Biochemist: What is the target?

Structural biologist: A DUF3783 domain-containing protein from Clostridium, possibly just one domain of it. The binder is a nanobody.

Biochemist: Here are the sequences, each numbered sequentially rather than by an antibody scheme.

Target: MLNNQKTVLVYGFSQEQSSVLNSDKYDTVIVSKEMINMKLKDIIDGLRFETFESNSSKEQVVVFNNFTDEELKIMLSIIKGISPNAIKAVVTPTSINWSFKYLVEHLVEEREWYKANAKK

Starting nanobody: QVQLVESGGGLVQAGGSLRLSCAASERTFHLVAMGWFRQAPGKEREFVAAIDLFGGSTDYADSVKGRFTISRDNNKNTISLQMNSLKPEDTAVYYCAAAGIYLPDDLDHRYLHWGQGTQVTVSS

A model of the two together, with the target as the first chain:
């Protein structure tokens, strides 16, 4: 079952960019390079421990937990203004158990497919 | 790569029924929703029905409510569309579509994975 906490996970953004996303309507969590092997569930639950990491991602990534479609439309518009190339995704009952690193690897593959096939 | 394969199209008399099926591959993407769109000759592609793969909630175009039923089987990556009380205006190519966890800039275009389509023809 998905975590009911409304949370935005932010990776690879500058402090100035990240501050644009701050709101009292949801939690904004900065995911650091040292957290990349943590499970999404643990990050959302507030755990903050460093893991071994031999490399990091250059991607800018924003991940939404427990947002409605109306809320997502607003957030997507904001993100387009501050980082038009950022990867955006949602948490699901399956992906909440993935590490942040595994999630980003999946999203990069999905983005490349969309670039090749986005004729809608 | 997600591949979507439709089946079940064909020719049917008005008032009749058809059942469409769609299977999605599980190889590269995590799917969150699947649905059906249709396109008649000379018209824009239009939404028909969708189902959320986790919560099971469904949505239908007004033109098909009460006549069409979308469902999923025990395998989350297979959906069906039961089409009852078919009318000539239901004649179209029906496309299976799926949305993954990746969000495009325009959420109205979140269905980015598409099948090749299956023809449904309803004779009067």
């Amino acid at each position: 079952m998905l975590n009911n906490q409304k949370t935005v996970l932010v990776y690879g953004f500058s402090q100035e960019q990240s501050s644009v996303l701050n709101s009292d309507k949801y939690d904004t969590v900065i995911v650091s390079k040292e957290m990349i092997n943590m499970k999404l569930k643990d990050i959302i639950d507030g755990l903050r421990f460093e893991t071994f990491e031999s490399n990091s991602s250059k991607e800018q990534v924003v991940v939404f937990n427990n947002f409605t479609d109306e809320e997502l439309k607003i957030m997507l518009s904001i993100i387009k203004g501050i980082s038009p190339n950022a990867i955006k995704a949602v948490v699901t009952p399956t992906s909440i158990n993935w590490s942040f690193k595994y999630l980003v690897e999946h999203l990069v593959e999905e983005r490349e497919w969309y670039k090749a096939n986005a004729k809608k | 790569q997600v591949q979507l394969v439709e089946s079940g199209g064909g020719l049917v008399q008005a008032g009749g029924s058809l059942r469409l099926s769609c299977a999605a591959s599980e190889r590269t993407f995590h799917l969150v929703a699947m649905g059906w769109f249709r396109q008649a000759p000379g018209k824009e592609r239009e939404f028909v029905a969708a189902i959320d793969l986790f919560g099971g909630s469904t949505d239908y175009a007004d033109s098909v409510k009460g006549r069409f039923t979308i469902s999923r089987d025990n395998n989350k990556n297979t959906i069906s569309l039961q089409m009852n009380s078919l009318k000539p205006e239901d004649t179209a190519v029906y496309y299976c579509a799926a949305a993954g966890i990746y969000l495009p800039d325009d959420l109205d275009h979140r269905y980015l994975h598409w099948g090749q389509g299956t023809q449904v023809t309803v004779s009067s």

Where is the site?

Structural biologist: It spans a target strand around Lys88 and Val90, helices on either side, and a loop carrying Thr92. The nanobody's CDR3 pairs backbone to backbone with that strand, while CDR1 and CDR2 sit near the loop. Every structure and effect I describe comes from a prediction of the interface, not a measurement. Each mutant is compared with the reference, the best design so far.

Biochemist: Any binding penalty from L103F, L107F and L112G together?

Structural biologist: Yes, a predicted penalty. In CDR3, Phe103 loses the leucine's contact with target Phe64, Phe107 loses target Leu76, and Gly112 only grazes target Tyr114. Binder Arg110 also loses its salt bridge to target Asp69. Packing suffers at every edited position, so I can't single one out.

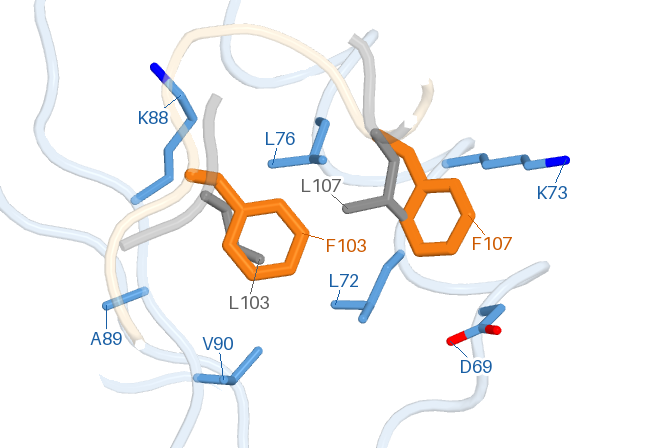
L103F and L107F near target Leu72, Lys73 and Leu76, with old side chains gray, new ones orange and target residues blue. Each close-up shows one of several predicted models, with close polar atoms joined by dashes; only those that persist from model to model count as bonds in the text.

Biochemist: Does the CDR3 set G100N, L107K and H109F strengthen or weaken the complex?

Structural biologist: It weakens the modelled complex greatly. Binder Leu107 lies against target Asp69, Lys73 and Leu76, whereas Lys107 finds no stable contact. Phe109 moves onto that helix and Asn100 hydrogen-bonds to target Glu110, evidently without compensating. A charge may suit that partly greasy patch poorly, but the edits aren't separated.

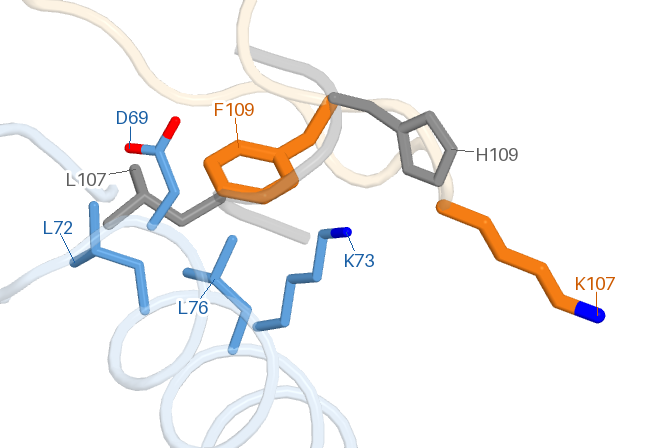
L107K and H109F near target Leu72, Lys73 and Leu76, with the old binder laid onto the new pose.

Biochemist: Would the F29R mutant bind better or worse than the reference?

Structural biologist: Neither; it's predicted to be about the same. In CDR1, Phe29 rests on target Glu110 and Trp113, while Arg29 instead makes a backbone hydrogen bond to target Thr94. Binder His113 gains a hydrogen bond to target Glu110. The ring seems dispensable.

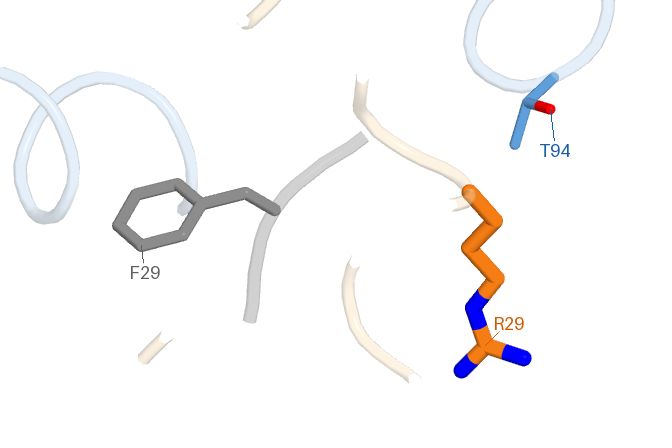
F29R beside target Thr94, with the old binder laid onto the new pose.

Biochemist: Your verdict on T28A, H30F and L112V: help, hindrance or neither?

Structural biologist: Neither, by the prediction. Binder Thr28 has little contact to lose. Phe30 gives up the histidine's hydrogen bond to target Thr92 but packs against Trp98, His106 and Glu110. Val112 adds packing and a backbone hydrogen bond with target Trp113, while binder Arg110 loses its salt bridge. Gains and losses may cancel.

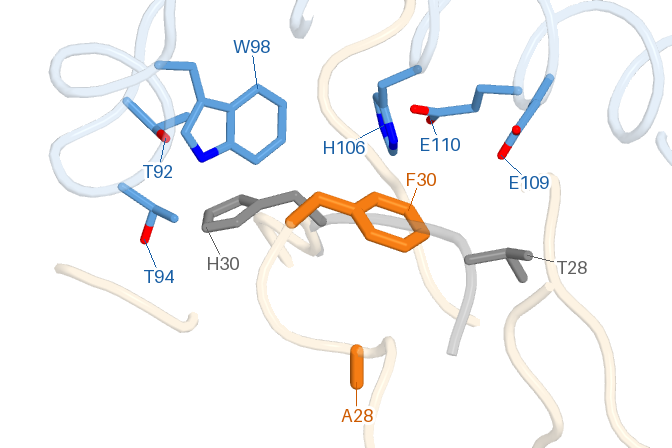
H30F and T28A near target Thr92, Trp98, His106 and Glu110.

Biochemist: In what direction, if any, would H113L move binding?

Structural biologist: Predicted binding stays put. Leucine at this CDR3 position leans on target Trp113 just as histidine does, and new backbone hydrogen bonds from binder His30 and Tyr102 to target Glu110 bring no net gain. The contact apparently doesn't require a ring.

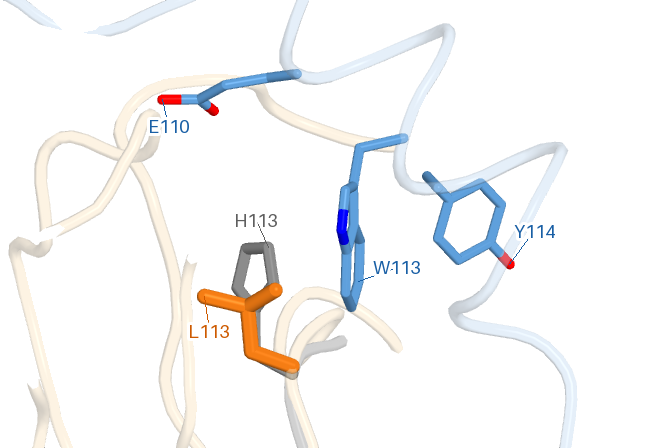
H113L near target Glu110, Trp113 and Tyr114.

Biochemist: Does L103I cost anything?

Structural biologist: Yes, it carries a predicted penalty. Binder Leu103 fills a hydrophobic pocket between target Phe64, Leu72, Leu76 and the strand from Lys88 to Val90. Isoleucine touches the same residues and keeps the backbone pairing with Lys88, so the contacts don't explain it. Perhaps branching nearer the backbone fits less comfortably.

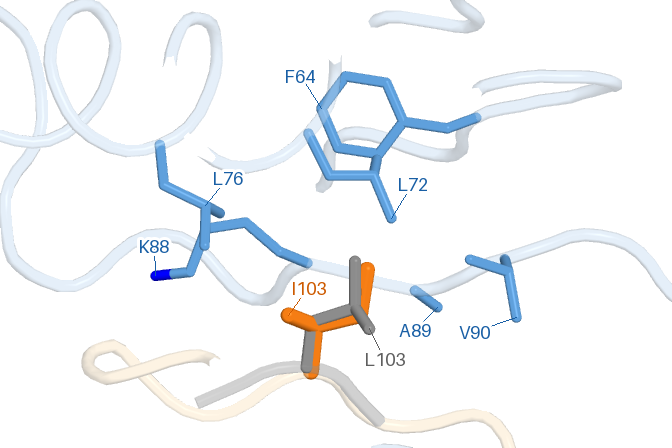
L103I among target Phe64, Leu72, Leu76 and Val90.

Biochemist: Does R110N strengthen or weaken the complex?

Structural biologist: It weakens it in the prediction. The short, neutral asparagine cannot replace this CDR3 arginine's salt bridge to target Asp69. Binder Leu107 also loses target Asp69, and binder Leu103 loses target Leu76, suggesting that the bridge helps hold the loop against that helix.

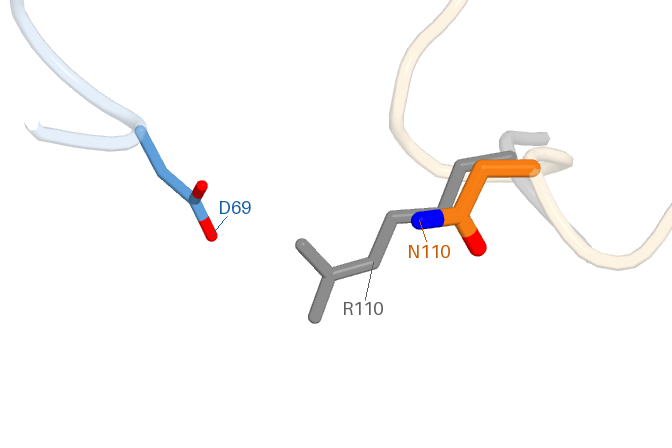
R110N beside target Asp69.

Biochemist: Would a mutant with F54Y, L107V and Y111P bind better or worse?

Structural biologist: Far worse, as modelled, and with no reliable pose I can't describe new contacts. In the reference, CDR2's Phe54 covers target Thr92 and Pro93, binder Leu107 meets the Lys73 helix, and binder Tyr111 has no lasting contact. Valine's shorter reach or proline's constraint on CDR3 could matter, but that is conjecture.

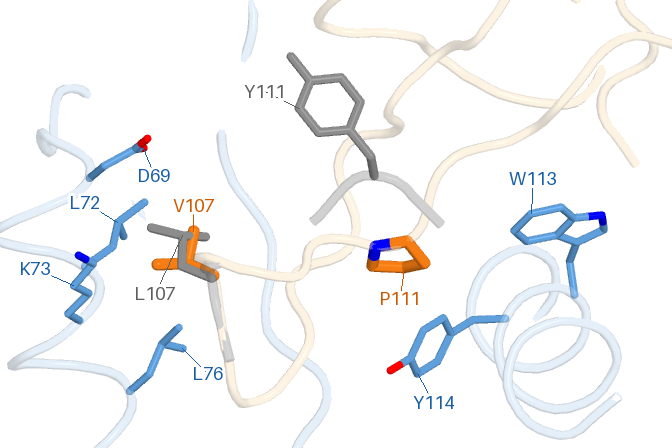
L107V and Y111P with target Asp69, Lys73, Leu76, Trp113 and Tyr114.

Biochemist: Is F29M a help, a hindrance or neither?

Structural biologist: Neither, really, in the model. Met29 leaves the phenylalanine's partners, target Glu110 and Trp113, for Thr94, and binder His113 again bonds to target Glu110. With arginine equally tolerated, this position looks undemanding.

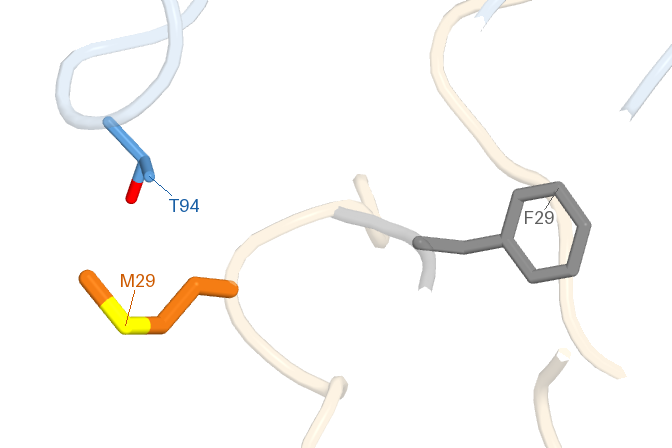
F29M beside target Thr94, with the old binder laid onto the new pose.

Biochemist: Which way, if any, does L112F move binding?

Structural biologist: Upward, by the prediction, so it becomes the reference. In CDR3, Leu112 touches only target Tyr114; Phe112 packs against both Trp113 and Tyr114 and makes a backbone hydrogen bond to Trp113. Binder His113 gains its bond to target Glu110, though binder His30 leaves target Trp98. Valine reached the same partners in a mutant with no net gain, so the broad ring may suit these aromatics better.

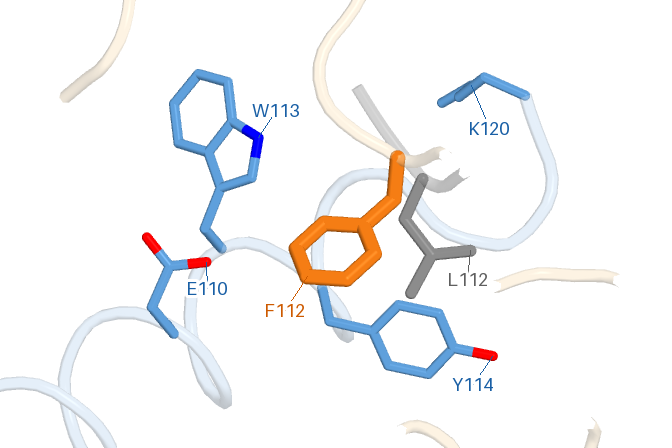
L112F near target Glu110, Trp113, Tyr114 and Lys120.

Biochemist: Any penalty from L103Y?

Structural biologist: Yes, a large predicted one. Tyr103 keeps the backbone pairing but loses the leucine's contacts with target Phe64, Leu76 and Ala89. Binder Ile101 also stops packing on target Val90. The pocket probably cannot accommodate a bulky ring with a polar tip.

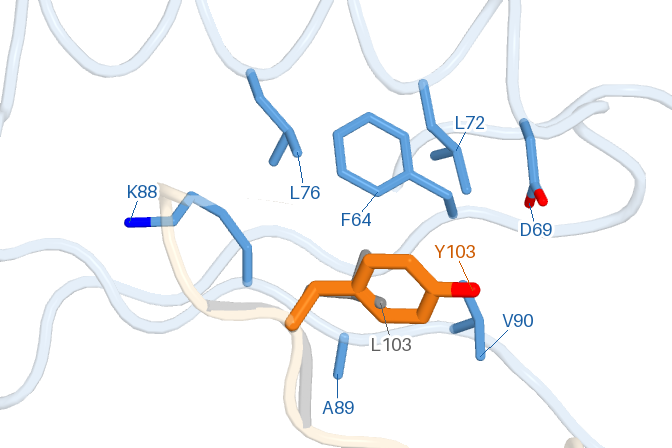
L103Y near target Phe64, Leu72, Leu76 and Val90.

Biochemist: Does Y102Q strengthen or weaken the complex?

Structural biologist: It weakens the computed complex. CDR3's Tyr102 packs among target Ile87, Leu107, Glu110, Arg111 and Tyr114. Glutamine hydrogen-bonds to target Glu110 and the backbone of target Leu107, but loses Arg111 and Tyr114, and binder Phe112 stops packing on target Trp113. Polar bonds seem a poor exchange for the ring's surface.

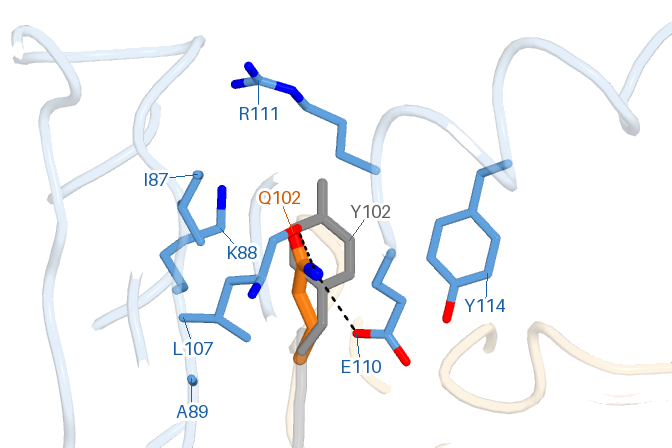
Y102Q among target Ile87, Leu107, Glu110, Arg111 and Tyr114.

Biochemist: Would Y102F bind better or worse than the reference?

Structural biologist: About the same is the expectation. Phenylalanine keeps all the tyrosine's packing partners, which suggests that the ring does the work and the hydroxyl adds little. The reference keeps tyrosine.

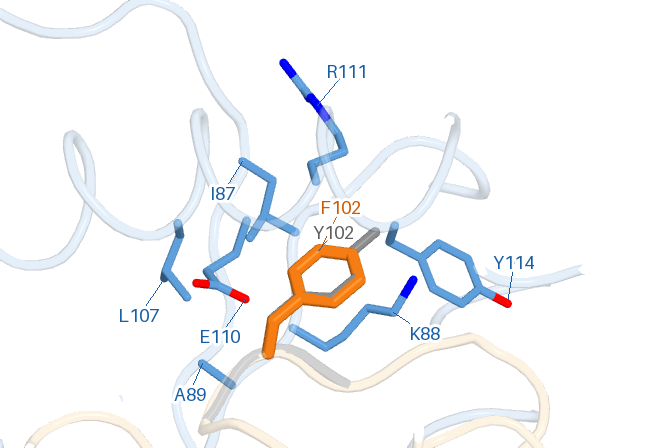
Y102F among target Ile87, Leu107, Glu110, Arg111 and Tyr114.

Biochemist: What's your verdict on F29S, F54Y and H109D together?

Structural biologist: A predicted help, and all three join Phe112 in the reference. Tyr54 keeps the ring against target Thr92 and Pro93 and adds hydrogen bonds to Thr92 and Thr94, natural partners for a hydroxyl. Ser29 touches target Thr94, as Phe29 does in the outgoing reference. Asp109 packs on target Tyr114, which His109 only brushes. Tyr54 is a plausible contributor, but no mutant isolates it, and it also appears in the one without a reliable pose.

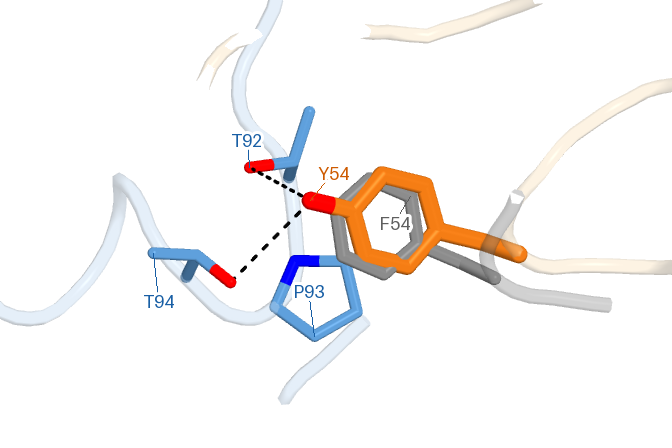
F54Y beside target Thr92, Pro93 and Thr94.

Biochemist: In what direction would I101L move binding?

Structural biologist: In none, as computed. Both CDR3 residues keep the backbone pairing with target Val90 and the contact with Trp98. Leucine trades packing on target Val90, His106 and Leu107 for Thr92 and Ser95, and adds a backbone hydrogen bond to Glu110. This spot seems more forgiving of shape than binder position 103.

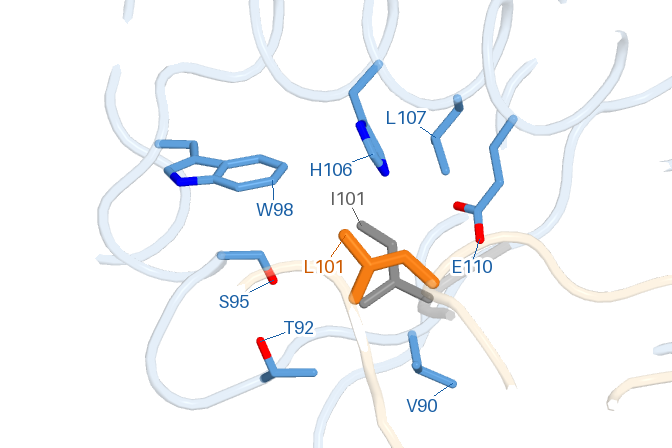
I101L near target Val90, Thr92, Ser95, Trp98 and His106.

Biochemist: Any penalty from combining Y102E, L103I and D105N?

Structural biologist: Yes, a large one is predicted. Glu102 forms a salt bridge with target Arg111, but forfeits the ring's packing and sits near the like charge of target Glu110. Ile103 loses target Phe64 and Leu72. Asn105 swaps the aspartate's salt bridge with target Lys88 for hydrogen bonds to Lys88 and the Pro84 backbone. L103I is unfavorable alone, but I can't apportion the rest.

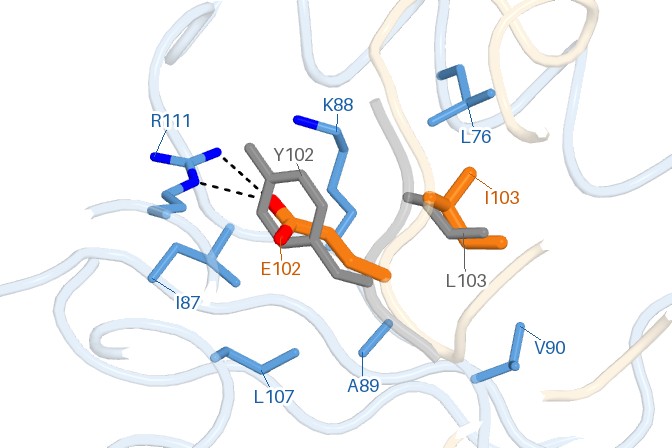
L103I and Y102E near target Leu76, Ile87, Lys88, Val90 and Arg111.

Biochemist: Does S29A strengthen or weaken the complex?

Structural biologist: Neither, in the prediction. Alanine touches target Thr94 just as serine does, so the hydroxyl seems unimportant. The reference keeps serine.

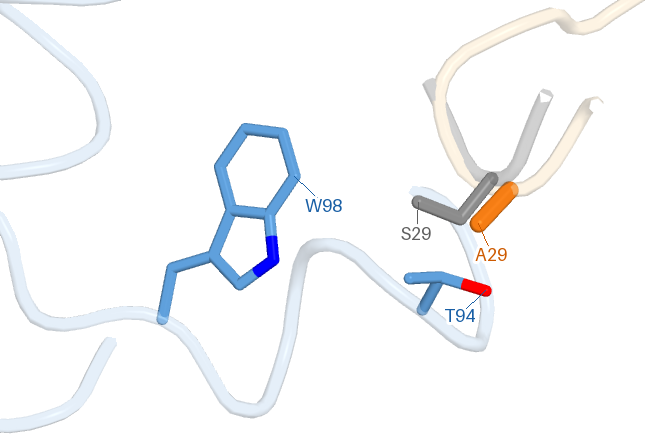
S29A near target Thr94 and Trp98.

Biochemist: Which design comes out best overall?

Structural biologist: The one carrying F29S, F54Y, H109D and L112F. It has a confidently modelled interface and is predicted to bind better than the start.

Final nanobody: QVQLVESGGGLVQAGGSLRLSCAASERTSHLVAMGWFRQAPGKEREFVAAIDLYGGSTDYADSVKGRFTISRDNNKNTISLQMNSLKPEDTAVYYCAAAGIYLPDDLDDRYFHWGQGTQVTVSS

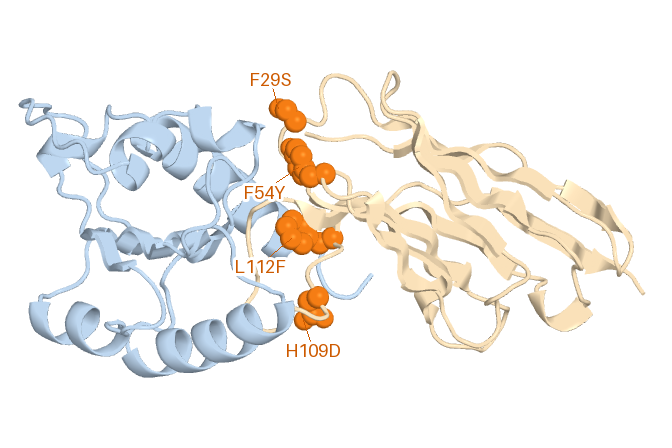
The final complex, with the target pale blue, the binder pale orange and side chains that differ from the start as orange spheres.

Biochemist: So what does this target want from a binder?

Structural biologist: The predictions favor a CDR3 paired with the target strand at Lys88 and Val90, with leucine at binder position 103 filling the pocket, an aromatic ring at 102 and an aliphatic residue at 101. They favor binder Arg110 opposite target Asp69, and binder Phe112 against target Trp113 and Tyr114. Binder Leu107 and Asp105 look worth keeping and Tyr54 looks useful, though each is changed only alongside other edits. Binder position 29 tolerates varied side chains, and 113 accepts leucine.

The predictions argue against isoleucine or aromatic rings at binder position 103, against trading the ring at 102 for a flexible polar or acidic side chain, and against removing the arginine at 110.